Minibinder design against an Allomyces macrogynus HMG box protein

The target is an HMG box domain-containing protein from Allomyces macrogynus, possibly one domain of it. The site is a helical surface of aromatic and basic residues, next to a lysine-rich loop. The binder has 66 residues.

Target sequence: MPKAKSETATKRVRKEKAEKKPRAKKDPNKPKRPMTAFFIFSGEFRDQVKAQNPGATVGTVAKILGERWRNMGEAEKAPYALKVEQDKKRYETELAIYEANKSADAAQAEDAEEEDE

Starting binder: DSEFRRLMRRFIRLLENNPEDFEPAIDILIYIMDKYKNAKSREEKREALEEFEDAIEYFEDKFDDQ

Here is the predicted structure of the unmutated complex.
């Protein structure tokens, strides 16, 4: 009579891990979003600021970069703004293609009917 | 302020999970905090929040490819 052990197995319904949302999964076809102008600027000058301020913390370096950017004139910022605008156009184009392909895939899935054999 | 704090928490959690890109993320964080706190108009605050959300999405997408 091996039924004495099945009692302990039937009380395990309290825990559920039902979040099968693909939050950790990403769609490799999804286009990458545009960079910001400050991001491009800071990446170019971070090493220089670190060299000029030996031993500075990452936060201190970031504050220096932010202050320099804030004090820059529009002419000095223009190259970075241009790169951002070009990247936004790239992103918008890729996103439109991605959304179109996604809609086409959904339409094909509806036509294919979910039949197992 | 609520939206800014929610975006901040989302960004910090992202950094905790992906310490290798710590420096560029901190650069952007400090810049956006300063821009948002110093904003003088609703439009300037909105621009700072949009830039923050764009930065968060950039790093989320970058880290999701790993």
């Amino acid at each position: 009579m091996p039924k004495a052990k099945s009692e302990t197995a039937t009380k395990r319904v309290r825990k559920e891990k039902a979040e099968k949302k693909p939050r950790a999964k990403k769609d490799p076809n999804k286009p990458k979003r545009p960079m910001t102008a400050f991001f491009i600027f800071s990446g170019e000058f971070r090493d220089q600021v670190k060299a000029q301020n030996p031993g500075a913390t990452v936060g201190t370096v970031a504050k220096i970069l932010g202050e320099r950017w804030r004090n820059m004139g529009e002419a000095e910022k223009a190259p970075y703004a241009l790169k951002v605008e070009q990247d936004k156009k790239r992103y918008e184009t890729e996103l439109a293609i991605y959304e179109a392909n996604k809609s086409a895939d959904a339409a094909q899935a509806e036509d294919a009917e979910e039949e197992d054999e | 302020d609520s939206e800014f704090r929610r975006l901040m928490r989302r960004f910090i959690r992202l950094l905790e999970n992906n310490p290798e890109d710590f420096e560029p993320a901190i650069d952007i964080l400090i810049y956006i905090m300063d821009k948002y706190k110093n904003a003088k108009s609703r439009e300037e605050k909105r621009e700072a929040l949009e830039e923050f959300e764009d930065a968060i999405e950039y790093f989320e997408d970058k880290f999701d490819d790993q």

All structures and outcomes here are computed, not measured, with each effect taken from a comparison of predicted interfaces. Each variant is built on and compared with the best so far, called the working design. Residues are the binder's unless marked as the target's.

1. P24R+I28L changes helix 2 of the starting design, which has no reliable pose from which to read contacts. The pair is predicted to be advantageous and becomes the working design. R24 lies against target F39 and G43 and hydrogen-bonds to the F39 backbone, while L28 meets the same ring. Removing a proline may also steady the helix.

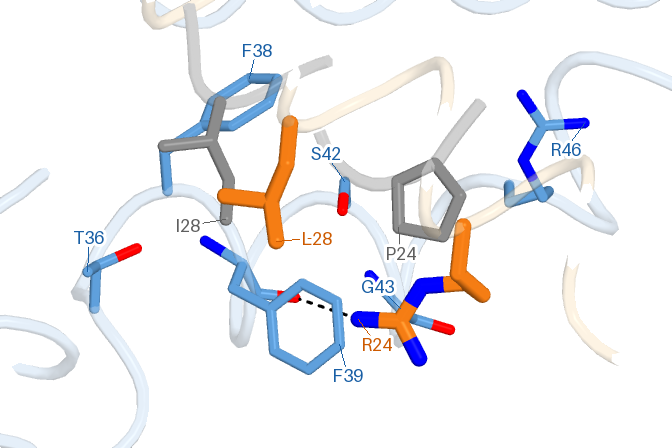
P24R+I28L near target F39, S42 and G43, with old side chains gray, new ones orange and target residues blue. Only one of the repeated predictions is pictured each time, with dashes for its possible hydrogen bonds; the description keeps to bonds found in a majority of the models.

2. L28F+E51M+F59M+D61E alters two residues resting on target F39 (L28, F59), one on target T36 (E51) and one grazing target P31 and K32 (D61). The modelled interaction gets weaker, and the variant is dropped. No dependable pose remains, perhaps because the fit around target F39 is disturbed.

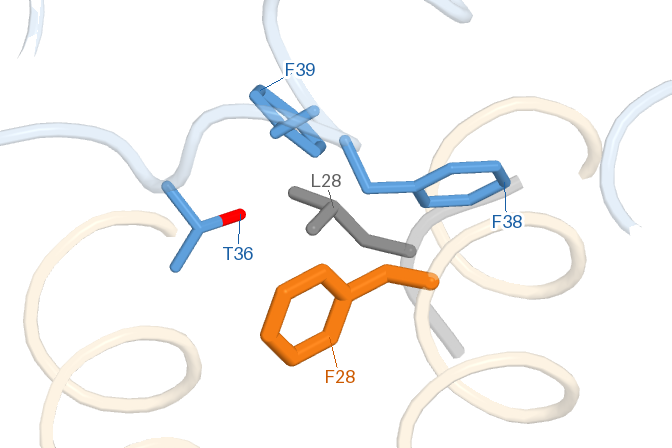
L28F near target T36, F38 and F39.

3. In E23D+N38R+E57L+D65N, the three acids all start in salt bridges: E23 with target R46 and K50, E57 with target R23 and R33, and D65 with target K32. N38 has no lasting contact. The set is predicted to be advantageous and is kept. D23 retains the bridge to target R46, L57 leans on target R33, and R38 meets target R70 despite their like charges. N65 only brushes the loop, while R24 gains a hydrogen bond to target S42. New packing may outweigh the lost bridges.

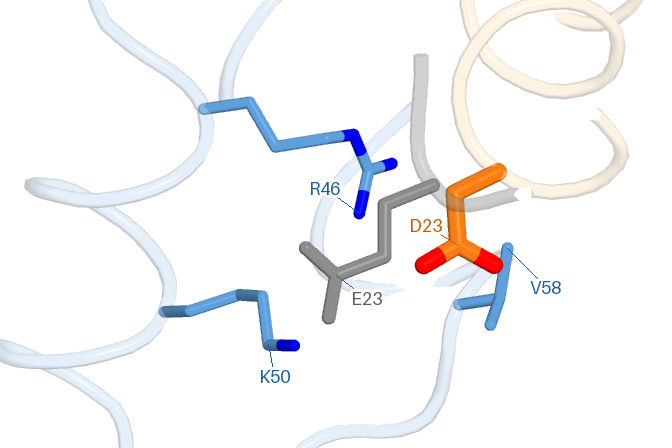
E23D near target R46, K50 and V58.

4. R38A+D61Y replaces R38, which lies against target R70, and D61, which forms a salt bridge with target R33. The prediction is that this is damaging, so it is discarded. A38 loses contact, Y61 settles on target K32, and R24 loses its bond to target S42. Removing an acid from beside the basic loop is a plausible cost.

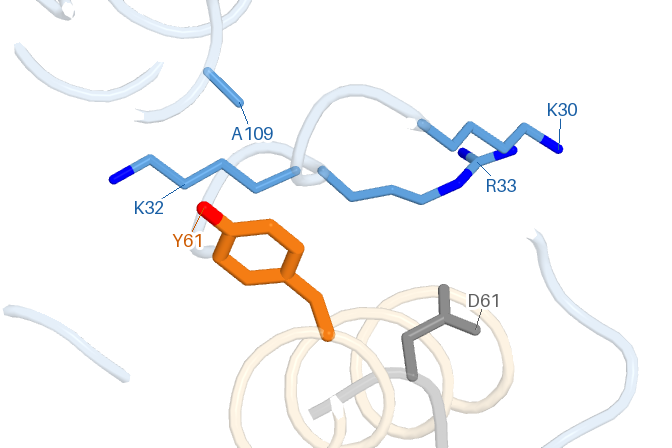
D61Y near target K30, K32 and R33.

5. D23E+D64A changes D23, which contacts target R46 and V58, and D64, which rests on target K25. It is predicted to be tolerated, leaving the working design as it is. E23 regains the bridge to target K50 but loses the backbone hydrogen bond to target R46, and A64 skims the loop. Either acid seems workable at 23.

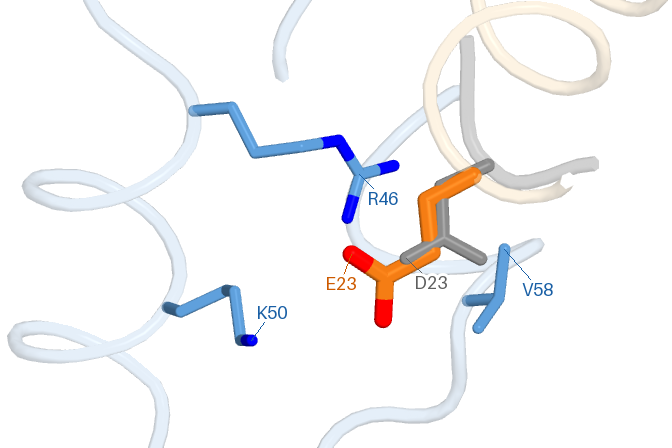
D23E near target R46, K50 and V58.

6. M8R+E16R+F22Y+F59Y combines two helix 1 positions lacking steady contacts with F22, on target V58, and F59, on target F39. The modelled interaction gets stronger, and all four carry forward. The tyrosines keep the same partners and the arginines find none, so the contacts do not explain the gain.

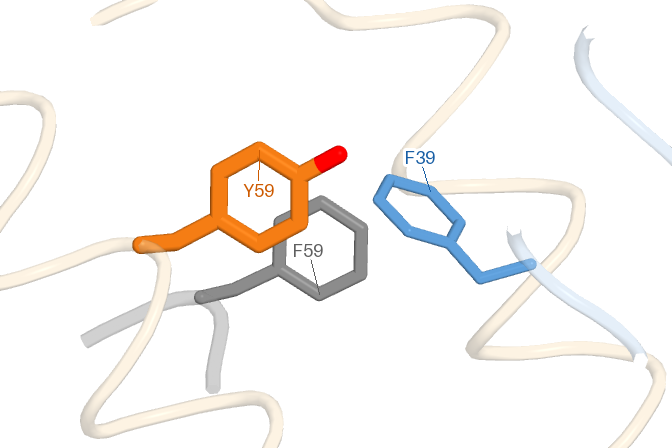
F59Y beside target F39.

7. D34N+Y59F acts on D34, salt-bridged to target R70, and Y59, which sits on target F39. Predicted to be damaging, it is set aside. F59 still meets that ring, but neutral N34 has no steady partner, and R24 loses its bond to target S42. The missing salt bridge is a likely cause, though the lost hydroxyl may matter too.

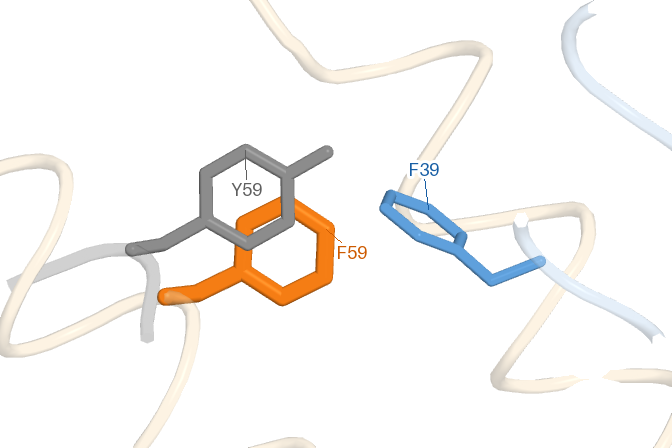
Y59F beside target F39.

8. K62Y replaces a helix 3 lysine with no persistent target contact. This single substitution is predicted to be advantageous and joins the working design. Y62 only brushes target K32, so the benefit may come from removing a positive charge near the basic loop.

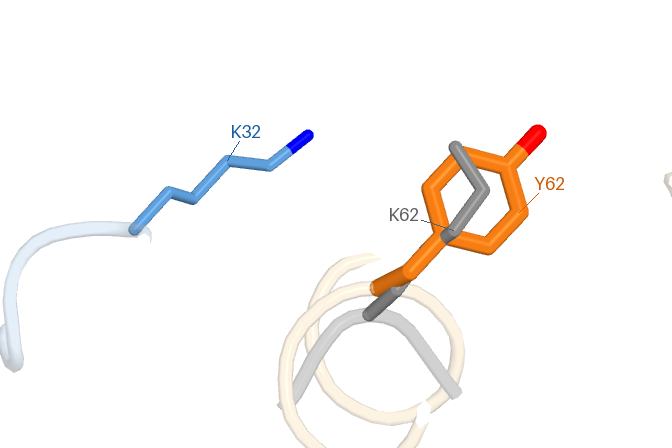
K62Y beside target K32.

9. L28F+D61F puts aromatic rings in place of L28, on target F39, and D61, in light contact with target P31 and R33. The modelled interaction gets much weaker, and neither is kept. F28 reaches target F38 and F39, and F61 lies on target K30 and K32. However, D27 loses its hydrogen bond to target S42, and Y58 leaves target R33. The extra bulk probably shifts the binder.

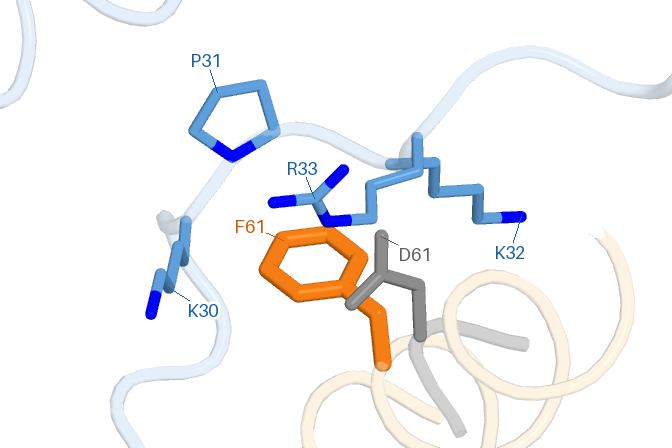
D61F near target K30, P31, K32 and R33, with the old binder overlaid on the new pose.

10. D23W+R24D+D27F+Y62E changes both acids paired with target R46 (D23, D27), along with R24 on target F39 and Y62 near target K32. D27 also hydrogen-bonds to target S42. The combination is predicted to be severely damaging and is rejected. The model cannot place it reliably, plausibly because bulky rings cannot supply the charge that target R46 pairs with.

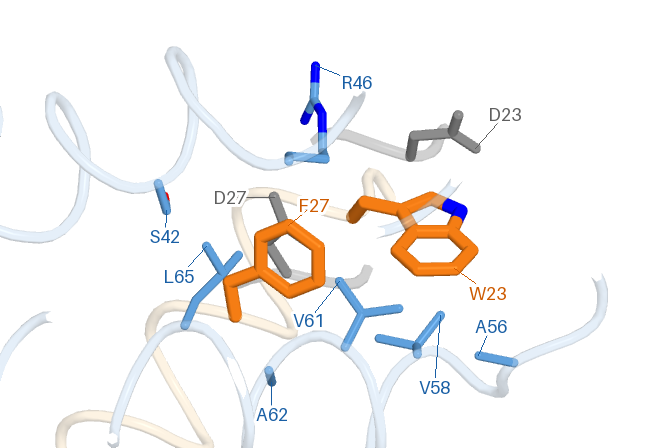
D27F and D23W near target S42, R46 and V58.

11. R24E+D54Y+L57Y+Y58M alters R24 on target F39 and G43, L57 on target R33, and Y58 on target R33, M35 and F39. D54 has no steady partner. A far weaker modelled interaction rules it out. No convincing pose emerges, perhaps because glutamate cannot donate the arginine's side-chain hydrogen bonds and methionine lacks the tyrosine's broad face.

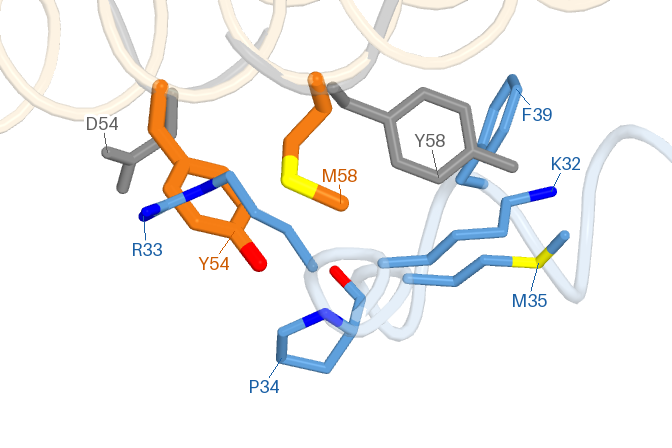
Y58M and D54Y near target R33, M35 and F39, overlaid on the earlier design's pose.

12. E60Y changes a helix 3 residue with no regular target contact. The substitution is predicted to be tolerated but is not adopted. Y60 just grazes target K26, which suggests a peripheral position.

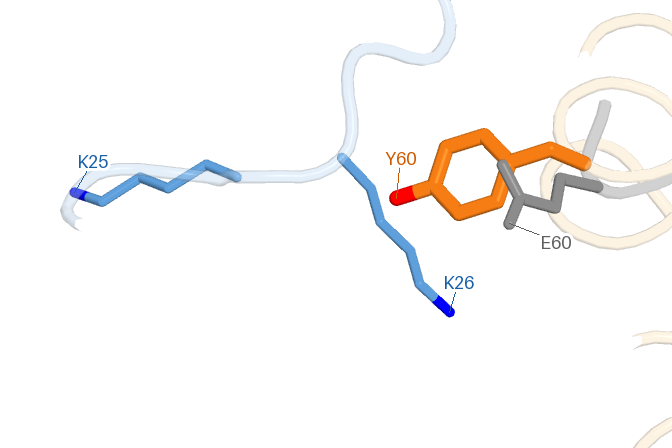
E60Y near target K25 and K26.

13. Y31L+E60F replaces Y31, which lies against target F38 and W69, and the contact-free E60. This is predicted to be highly damaging, and the working design stays. The pose becomes uncertain. Since position 60 accepts a similar ring, the likelier cause is leucine failing to fill the tyrosine's place against the target's aromatics.

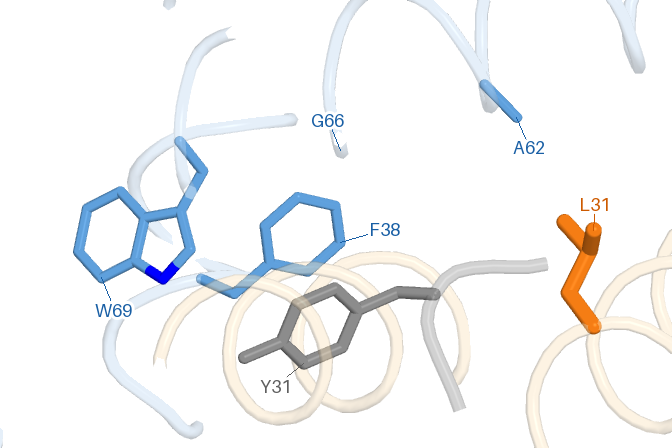
Y31L near target F38, A62, G66 and W69, overlaid on the earlier design's pose.

14. I26M+D64A changes I26, on target V58, and D64, at the edge of target K25 and K26. The modelled interaction strengthens, and both are retained. M26 stays on target V58, where Y22 also packs, and D27 gains contact with target A62. A64 forms a backbone-to-backbone hydrogen bond with target D27, and F63 makes a backbone hydrogen bond with target K26. D64A brought no gain alongside D23E, so the benefit may depend on M26 or the surrounding sequence.

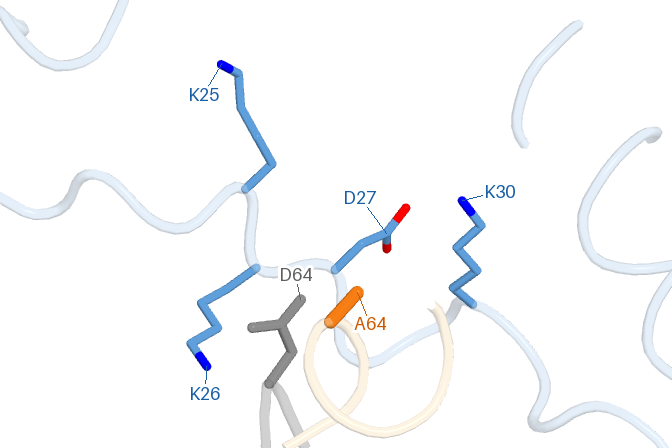
D64A near target K25, K26, D27 and K30.

15. D27E+L28K+Y31F+R38K runs along helix 2. D27 contacts target F38, S42, R46 and A62, L28 meets target F39, Y31 meets target F38 and W69, and R38 meets target R70. The variant is predicted to be very damaging and is dropped. It has no trustworthy pose. A lysine at the hydrophobic contact is one suspect, and a longer acid at the enclosed position 27 is another.

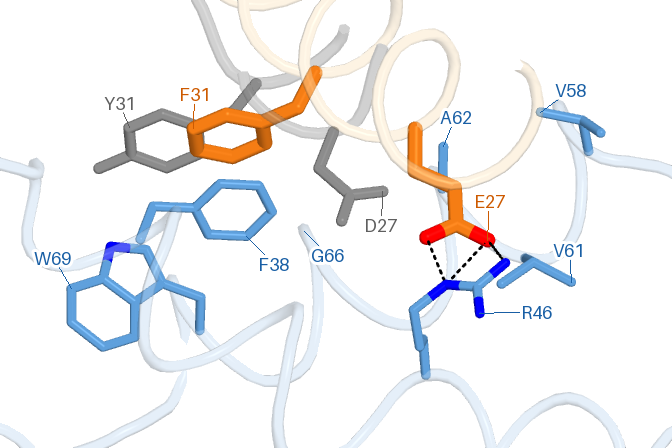
D27E and Y31F near target F38, R46, A62 and W69.

16. N18R+D54M changes a loop residue and a helix 3 residue, neither in steady contact with the target. The modelled interaction weakens sharply, so the pair is discarded. No reliable pose is found, and the earlier contacts do not explain why.

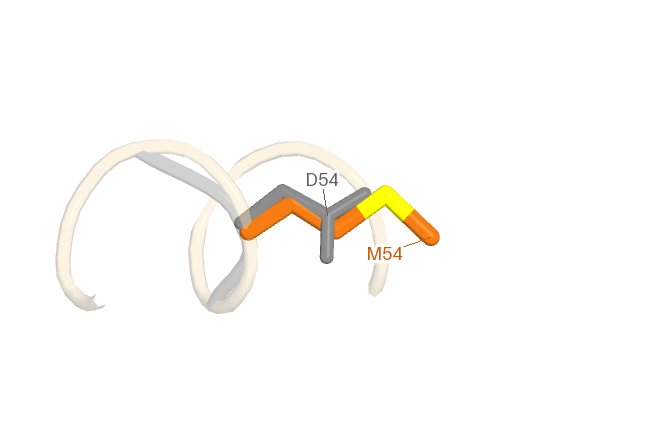
D54M overlaid on the earlier design's pose, with no target residue close enough to draw.

17. L28F+Y31F+D34E+L57E alters L28 on target F39, Y31 on target F38 and W69, D34 paired with target R70, and L57 on target R33. It is predicted to be strongly damaging and is not kept. F31 holds its partners and E57 bridges to target R33, but F28 leaves target F39 and E34 loses target R70. The D27 bond to target S42 and the D61 bridge to target K30 also go. One new salt bridge apparently cannot offset these losses.

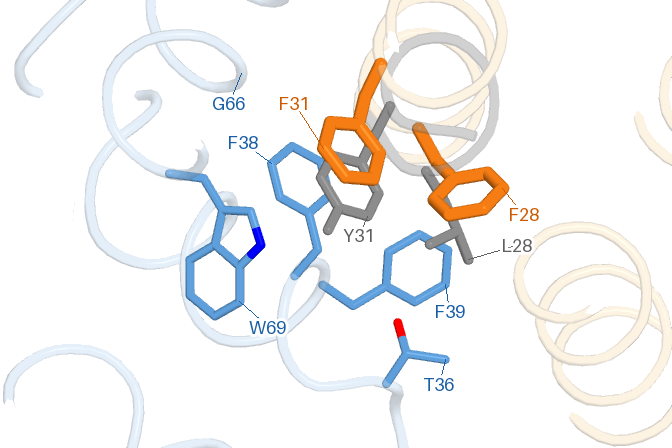
Y31F and L28F near target F38, F39 and W69.

The best design overall is variant 14, which has a confidently modelled interface and is predicted to bind far better than the start.

Final binder: DSEFRRLRRRFIRLLRNNPEDYDRAMDLLIYIMDKYKRAKSREEKREALEEFEDAILYYEDYFANQ

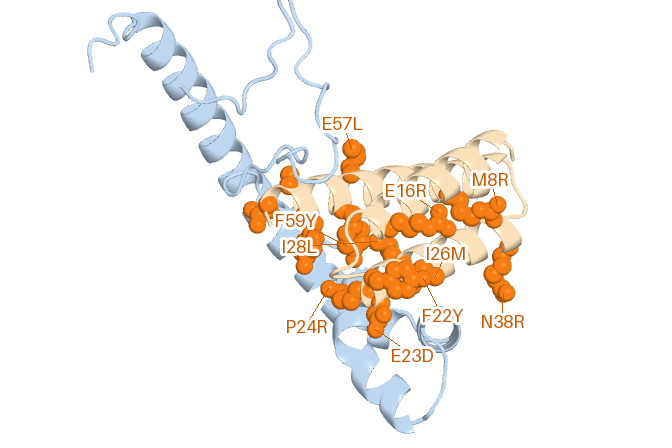
The final complex, with the target pale blue, the binder pale orange and side chains that differ from the start as orange spheres.

Most substitutions are tested in groups, so individual preferences remain inferences. On helix 2, the predictions favor R24 and L28 against target F39, an aromatic Y31 against target F38 and W69, and Y22 and M26 covering target V58. Acids complement the surrounding arginines: aspartate or glutamate at 23 and aspartate at 27 for target R46, and aspartate at 34 for target R70. D27 also supplies the hydrogen bond to target S42.

On helix 3, they favor Y58 and Y59 on target F39, L57 on target R33, and D61 paired with target K30 and R33. Tyrosine is preferred to lysine at 62, and residues 63 to 65 hold the target loop through hydrogen bonds involving the backbone.

The predictions argue against phenylalanine or lysine at 28, an acid at 24, leucine at 31, rings at 61, and removing the acids facing target R46 and R70. Positions without contacts also need care, since both variants that replace D54 are predicted to be far weaker.